Side-chain swaps in a minibinder against a putative pre-16S rRNA nuclease

Target, a putative pre-16S rRNA nuclease from Armatimonadota (possibly a single domain of it): MRIAALDYGAKRVGVAVANTELGIPLPAGILPNDLEQIVNWLQRENIERVVVGAPYLMWGEKGERVQEIERFAESLSQRLGIPVELLDERLTTIEAERRLRESNARCAKRKQAVDAVAAALLLEIYLRRLGI

Starting minibinder, 93 residues: HKKKDKDPKSIKKLKKKAKKLKDFLPEIASAIKFLKQVLKDFEKDEEDSEDNRKLIKIVKFFLRRYQKKYKELKKILKKVKALGKDVKDIESQ

Predicted starting complex, target first:
């Protein structure tokens, strides 16, 4: 099974891919935050399941960003006809790393590389929850 | 001497696995190349922050795993090629 993880950003989406037979997530780059381009990329990569990181507030409240991500995930699922799951990032190293990156991001190249690595981390956590 | 793997089903299964592993090698190599470039960019910045140290540590963790997996898959592919040669030698007798 080929699974993709998306680190959803306002302008860019970091992407990682894993084949469950190999059991390791591989960073796969950055896409514009454009539903059509993301759908096309996922189809070309033969993705069978998508995981999107969801930065819930610490008390479990949904901020505007989580609601935006939920709408994106629903649109993606409808366009692809495959499962799209949200991964709760609370109390994970991904949430802490994302917040620190946002405060210190001065170079666009560094932000893009970090987004792809963040997607790989997201996928690592997801695979672990599946027992892979 | 490979006496256990004379079963045609077992050999066919190994060849299919090797072909799949051979398809994975370029993907892993691309990921290794990407992470090496990321490390170069971060170290060039010379910013000594807790965030940068954490990110470098994470990138090195993945890079080490990918390099290990790449070597592992190449070893498996070499063994499968050797088994294929042994089967041909037996069949030609």
């Amino acid at each position: 099974m080929r699974i993709a993880a998306l680190d959803y950003g306002a302008k860019r989406v970091g992407v990682a891919v894993a084949n469950t037979e190999l059991g390791i997530p591989l960073p796969a780059g950055i896409l514009p935050n454009d539903l059509e381009q993301i759908v096309n990329w996922l189809q070309r990569e033969n993705i069978e399941r998508v995981v999107v990181g969801a930065p819930y507030l610490m008390w479990g409240e949904k901020g505007e960003r989580v609601q935006e991500i939920e709408r994106f995930a629903e649109s993606l699922s409808q366009r692809l006809g495959i499962p799209v799951e949200l991964l709760d990032e609370r109390l994970t190293t991904i949430e802490a790393e994302r917040r620190l990156r946002e405060s210190n991001a001065r170079c666009a190249k560094r932000k893009q590389a970090v987004d792809a690595v963040a997607a790989a981390l997201l996928l690592e956590i997801y695979l672990r929850r599946l027992g892979i | 001497h490979k006496k256990k793997d004379k079963d045609p089903k077992s050999i066919k299964k190994l060849k299919k696995k090797a072909k799949k592993l051979k398809d994975f090698l370029p993907e892993i190599a691309s990921a290794i190349k990407f992470l090496k470039q990321v490390l170069k960019d971060f170290e060039k910045d010379e910013e000594d922050s807790e965030d940068n140290r954490k990110l470098i540590k994470i990138v090195k963790f993945f890079l080490r795993r990918y390099q290990k997996k790449y070597k592992e898959l190449k070893k498996i592919l070499k063994k499968v090629k050797a088994l294929g040669k042994d089967v041909k030698d037996i069949e030609s007798q």

The target site spans a loop and strand from Glu21 to Pro27 and a helical surface bearing Ala113, Val114, Val117, Ala120 and Leu121. It is largely nonpolar, with charge supplied by Arg2, Glu21, Arg110 and Glu124. The binder covers it with two helices and the loop between them. All structures and effects on binding here come from computational prediction, not measurement. Each design is made from, and compared with, the baseline, meaning the best design so far. Swaps always refer to binder positions.

Design 1. Incorporating K20N, F24L and F62L is predicted to reduce affinity sharply. In the baseline's first helix, Lys20 forms a salt bridge with target Glu21, and Phe24 lies against target Asn19 and Leu22. Phe62, in the second helix, covers target Ala120 and Leu121. The variant yields no reliable bound structure, so its contacts are unknown. Removing a charge while shrinking both aromatic side chains plausibly costs attraction and buried surface together.

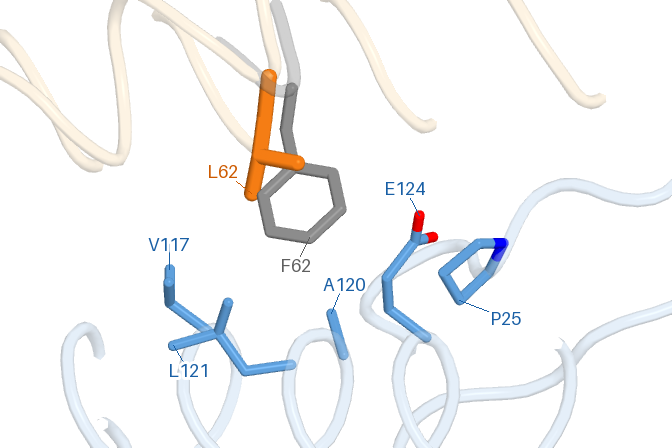
F62L, overlaid on the earlier design's pose near target Pro25, Val117, Ala120, Leu121 and Glu124, with the old side chain gray, the new one orange and target residues blue. Dashes in these pictures mark polar contacts in a single prediction; the text goes by what most predictions agree on, which may be fewer bonds.

Design 2. The takeaway for K20Y with F62W is that predicted binding deteriorates. Tyrosine cannot reproduce the ion pair with target Glu21, and tryptophan may be too bulky for the space over target Ala120 and Leu121. The model does not place this variant with confidence, and either swap could be responsible.

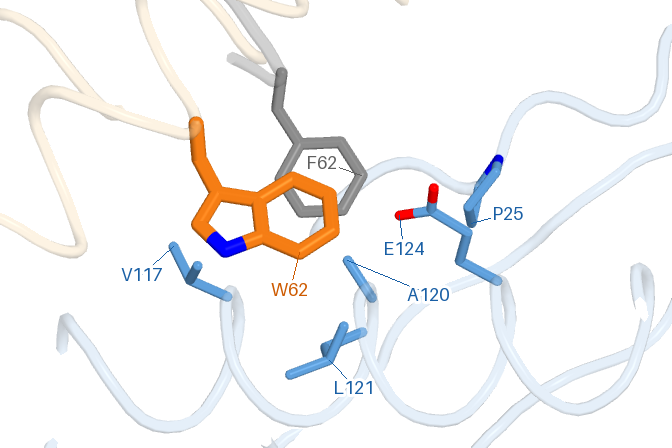
F62W beside target Pro25, Val117, Ala120, Leu121 and Glu124.

Design 3. The E27D variant is assessed next, and its computed binding is weaker than the baseline's. Binder Glu27, in the first helix, pairs with target Arg2 while lying near the like charge of target Glu45. Aspartate keeps the charge but is one methylene shorter and less suited to a helix. Reach may therefore matter, although no dependable pose is available to confirm it.

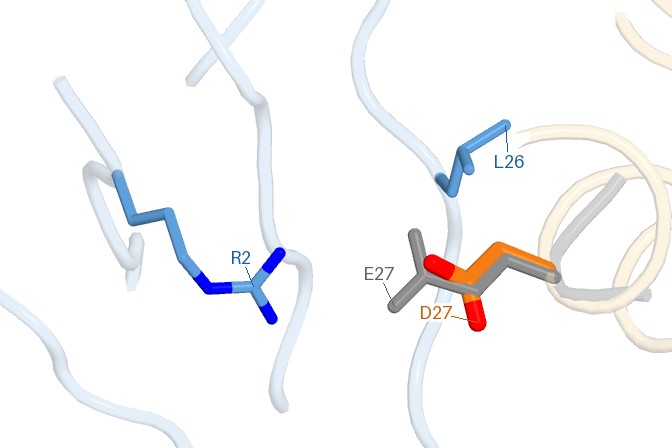
E27D with target Arg2 and Leu26.

Design 4. I28L is predicted to be unfavorable for binding. Binder Ile28 rests on Leu22 in the target loop. Leucine has the same size and similar hydrophobicity but branches farther from the backbone. The bound arrangement becomes uncertain, which suggests that side-chain shape matters here.

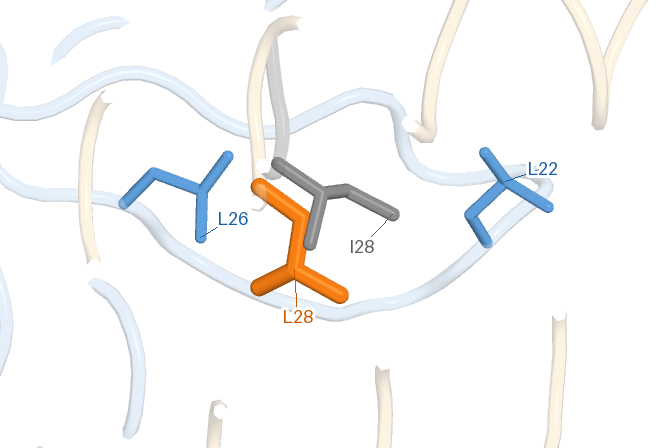
I28L with target Leu22 and Leu26.

Design 5. K20F with R65L, versus the baseline: weaker predicted binding. Binder Lys20 pairs with target Glu21, and Arg65, in the second helix, pairs with target Glu124. Both swaps put a nonpolar group where an acidic partner calls for a positive one. That may explain the loss, but no trustworthy complex emerges and their effects cannot be separated.

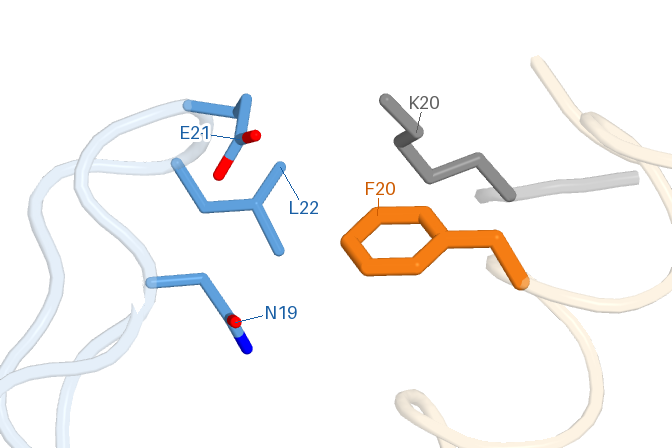
K20F near target Asn19, Glu21 and Leu22.

Design 6. In the variant carrying A31H, D51N and R65Q, modelled recognition of the target is much poorer. In the baseline, Ala31 of the first helix sits against target Leu26, Asp51 of the second touches target Leu100, and Arg65 pairs with target Glu124. Histidine may crowd a spot suited to a methyl group, while the other swaps remove charges. With the pose unresolved, crowding remains an inference.

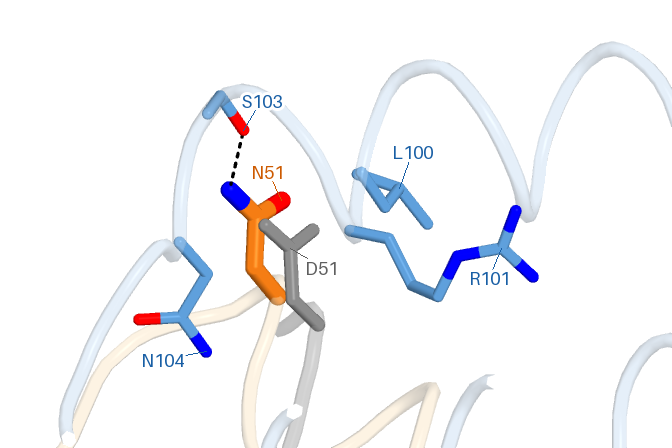
D51N near target Leu100, Arg101, Ser103 and Asn104.

Design 7. Incorporating A31I, D51G and Y66F is expected to lower affinity greatly, and no credible pose results. Binder Tyr66, in the second helix, lies along target Ile24 to Pro27 and hydrogen-bonds to the backbone of Pro25. Phenylalanine retains the ring but lacks the hydroxyl. Isoleucine also adds bulk against target Leu26, and glycine may loosen the second helix.

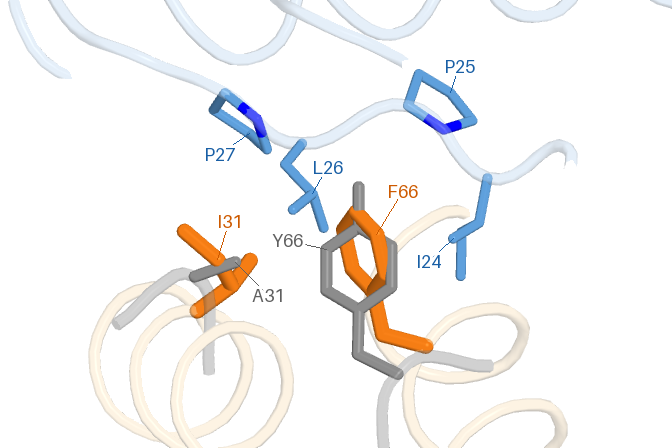
Y66F and A31I with target Ile24, Pro25, Leu26 and Pro27.

Design 8. For K20Y, F42R and K54R together, the takeaway is a decline in predicted binding. Binder Phe42, late in the first helix, leans on target Arg110 and Val114, so arginine there could bring like charges together. The salt bridge from position 20 to target Glu21 is again forfeited, whereas binder Lys54 has no persistent target contact to lose. The variant's placement is too uncertain to test these explanations.

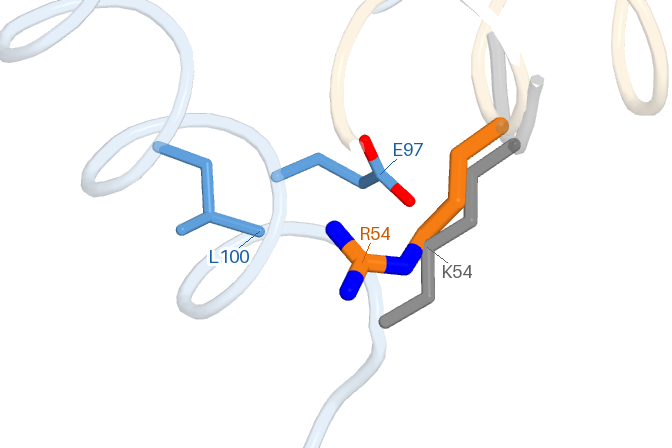
K54R, overlaid on the earlier design's pose, with target Glu97 and Leu100.

Design 9. The variant with D45E and Y66F is computed to bind far more weakly than the baseline, and it lacks a well-defined pose. Asp45, in the binder's loop, pairs with target Arg110, and glutamate preserves that charge on a longer arm. Y66F again removes the group that can bond to the target Pro25 backbone. Its presence in two large losses implicates the hydroxyl, though neither design isolates it.

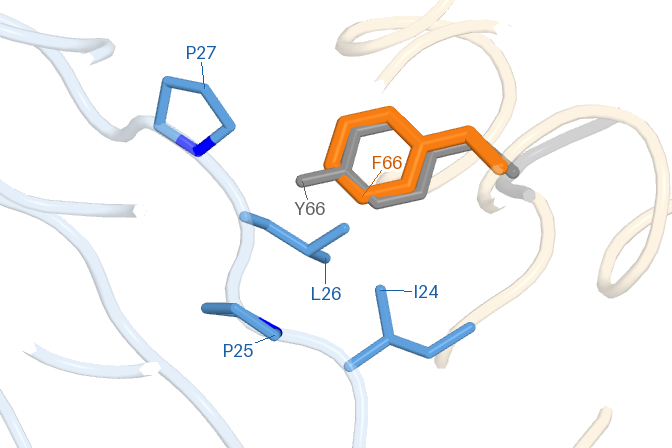
Y66F alongside target Ile24 through Pro27.

Design 10. L35Q with E47D is predicted to be neutral for binding. In the binder's loop, Asp47 keeps the salt bridge that glutamate makes to target Arg110 and adds one to Arg101. In the first helix, Leu35 only grazes target Val117, and Gln35 is similarly marginal against Val117 and Pro27. Binder Phe62 also gains contact with target Pro25. These additions bring no clear benefit, and the starting design remains the baseline.

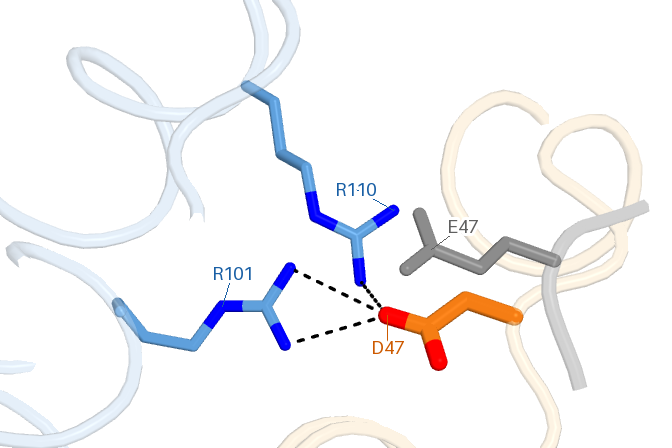
E47D with target Arg101 and Arg110.

Design 11. F42W, L55Q and K69R, versus the baseline: weaker binding is expected. Binder Phe42 and Leu55 both touch target Val114, while Lys69, in the second helix, lies across target Leu22 and Ile24. Glutamine brings a polar amide to a nonpolar contact, and the other swaps add bulk. Any of these could contribute, as the prediction settles on no convincing complex.

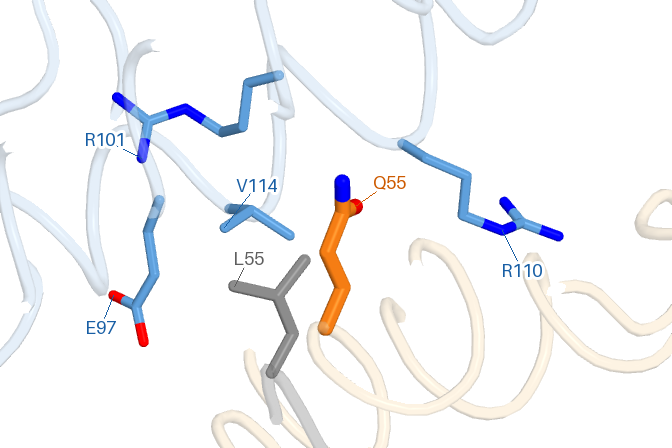
L55Q near target Glu97, Arg101, Arg110 and Val114.

Design 12. With D45N, E47D and K69R, predicted recognition of the target is far poorer, and the pose is unreliable. Asparagine removes a binder charge facing target Arg110, and arginine alters the side chain lying over target Leu22 and Ile24. Because E47D is tolerated in design 10, suspicion falls more on the other swaps or on the combination.

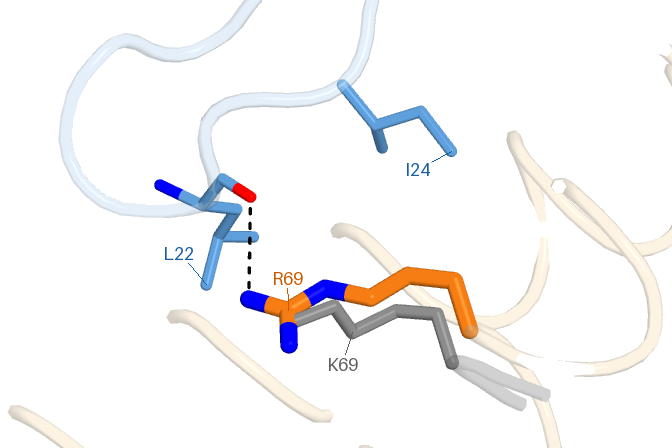
K69R with target Leu22 and Ile24.

Design 13. Incorporating L55M is predicted to boost affinity. Binder Leu55, in the second helix, touches target Val114, and methionine keeps that contact while extending to Val117. Its longer, unbranched and flexible chain probably fits this nonpolar surface more fully. The gain belongs to this swap alone, and the design becomes the baseline.

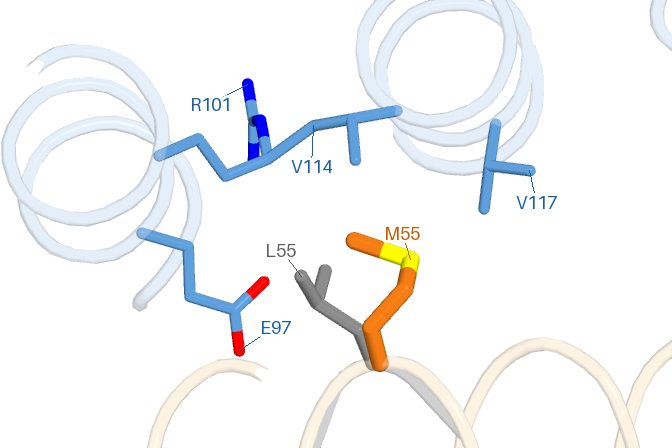
L55M with target Glu97, Arg101, Val114 and Val117.

Design 14. The takeaway for E27P, I28M and I58H is that computed binding worsens. Binder Glu27 pairs with target Arg2 and hydrogen-bonds to Asn19, whereas proline only brushes Leu26 and may distort the helix. Met28 keeps target Leu22 but trades Ile24 for Leu26. His58, in the second helix, retains the isoleucine's contact with target Leu121 and adds a hydrogen bond to Glu97. Binder Phe24 loses touch with target Glu21. The new bond evidently fails to offset the other changes, among which losing Glu27 is a likely cost, given design 3.

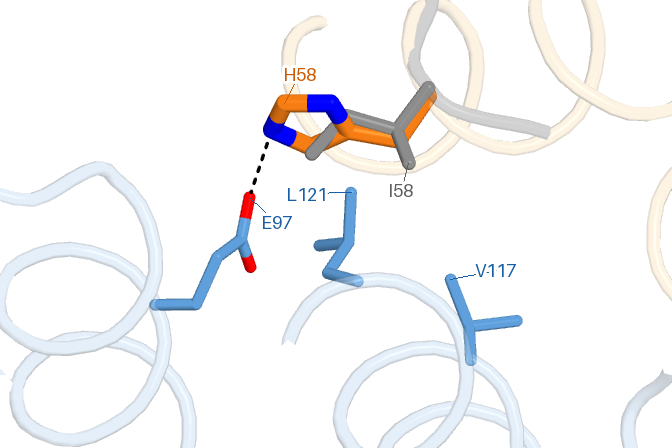
I58H with target Glu97, Val117 and Leu121.

Design 15. The variant with F42L, F61R and Y66H shows stronger modelled binding than the baseline. In the second helix, Phe61 scarcely reaches target Arg128, but Arg61 forms a salt bridge with Glu124. His66 covers less of the target loop than tyrosine, yet keeps the hydrogen bond to the Pro25 backbone, which a phenylalanine ring cannot supply. Leu42 stays on target Arg110 and gives up Val114. Elsewhere, binder Ile28 gains target Leu26, Leu35 gains Pro27, and Arg65 bonds to the Gly23 backbone, while binder Asp45 and Lys69 lose packing against Arg110 and Leu22, respectively. The new ion pair may help, but no swap is isolated. All three are carried forward.

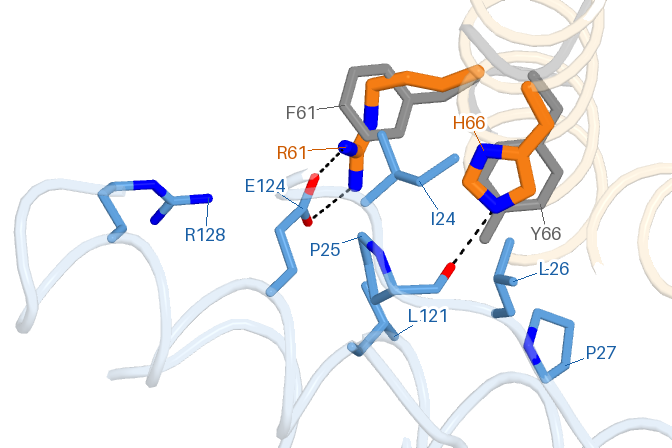
Y66H and F61R with target Ile24 through Pro27, Leu121, Glu124 and Arg128.

Design 16. D41S, M55Q and F62Y together are predicted to be highly unfavorable, leaving no well-supported pose. Binder Asp41 has no lasting target contact. Met55, however, covers target Val114 and Val117, and Phe62 is surrounded by target Pro25, Val117, Ala120, Leu121 and Glu124. Burying an amide and a hydroxyl on this mostly nonpolar surface is probably costly, consistent with the loss that accompanies Gln55 in design 11.

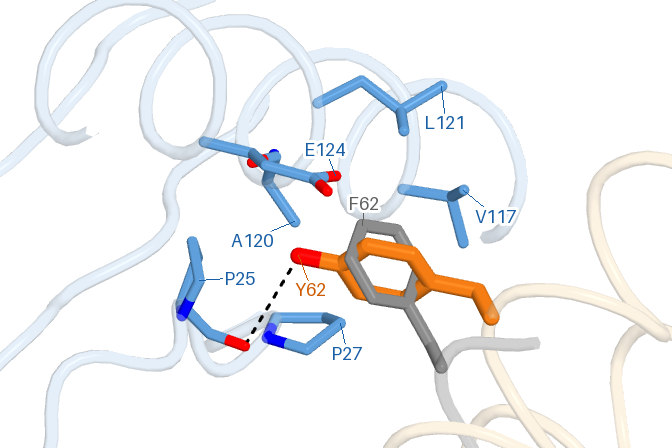
F62Y among target Pro25, Pro27, Val117, Ala120, Leu121 and Glu124.

Design 17. D45L, E47R and R65M, versus the baseline: about equivalent in predicted binding. Leu45 replaces a salt bridge to target Arg110 with packing, and position 47 makes no stable contact before or after. Met65 stays on target Ile24 but loses the arginine's bonds to Gly23 and Glu124. Nearby packing shifts, with binder His66 moving from target Pro25 to Ile24, and Lys69 regaining target Leu22 as binder Leu73 leaves it. Binder Ile28 loses target Leu26. The lost salt bridges seem dispensable in this background, and the baseline is unchanged.

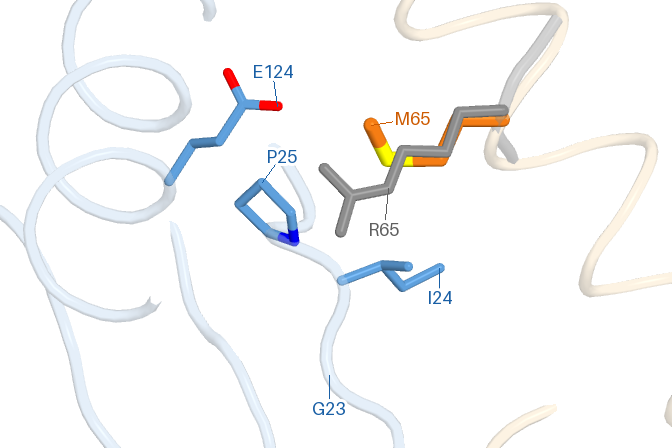
R65M with target Gly23, Ile24, Pro25 and Glu124.

Design 18. In the variant with F34L and R65Q, predicted recognition of the target is better. In the first helix, Leu34 keeps the phenylalanine's contacts with target Pro27 and Ala116 and exchanges Ala113 for Ala28. Gln65 retains target Ile24 but gives up the bonds to Gly23 and Glu124. Binder Val38 gains target Val117, and the Ile24 contact passes from binder Ile28 to His66, which stops packing against Pro25. Lys69 replaces binder Leu73 on target Leu22. The smaller leucine may let the helix settle, while Arg61 may make Arg65 redundant. R65Q also appears in the large loss of design 6, so its own effect is unresolved. Both swaps are kept.

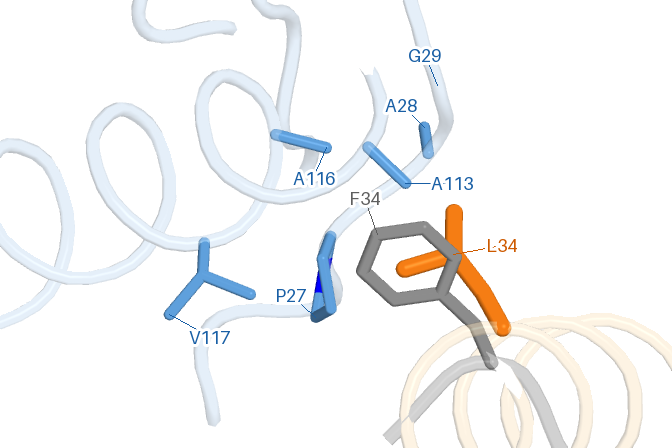
F34L with target Pro27, Ala28, Gly29, Ala113, Ala116 and Val117.

Design 18 is the best overall, combining F34L, F42L, L55M, F61R, R65Q and Y66H. Its interface is modelled with confidence, and its predicted binding is far stronger than that of the starting design.

Final sequence: HKKKDKDPKSIKKLKKKAKKLKDFLPEIASAIKLLKQVLKDLEKDEEDSEDNRKMIKIVKRFLRQHQKKYKELKKILKKVKALGKDVKDIESQ

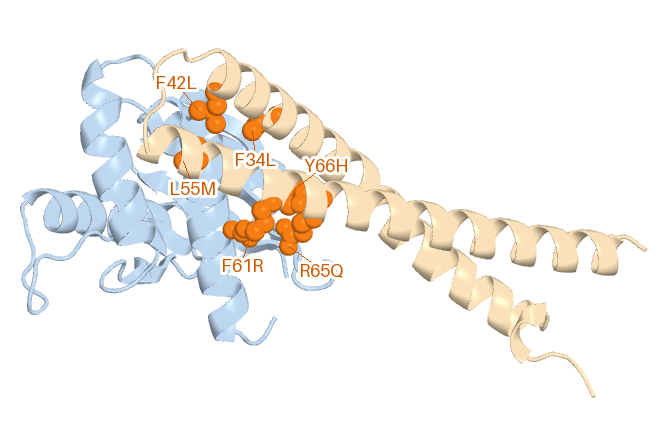
The final complex, with the target pale blue, the binder pale orange and side chains that differ from the start as orange spheres.

The predictions favor a closely fitted nonpolar core. Binder Phe24, Ile28, Ala31 and Leu34 follow the target from Leu22 to Ala28, while Val38, Met55, Ile58, Val59 and Phe62 cover the helical surface from Ala113 to Leu121. Single swaps support methionine at 55 and isoleucine at 28. Evidence from combined swaps favors a small residue at 31 and phenylalanine at 62.

Around this core, the predictions favor lysine at binder position 20 for target Glu21, glutamate at 27 for Arg2, arginine at 61 for Glu124, and a hydrogen-bond donor at 66 for the Pro25 backbone. Gln65 and Lys69 lie over the target's Leu22 and Ile24 loop. Once Arg61 is present, charge at 65 appears optional, as do the acidic residues at 45 and 47. The changes to avoid, on these predictions, are shortening Glu27, enlarging Ala31, placing polar groups at 55 or 62, and removing the charge at 20 or the donor at 66, although only the first is tested alone.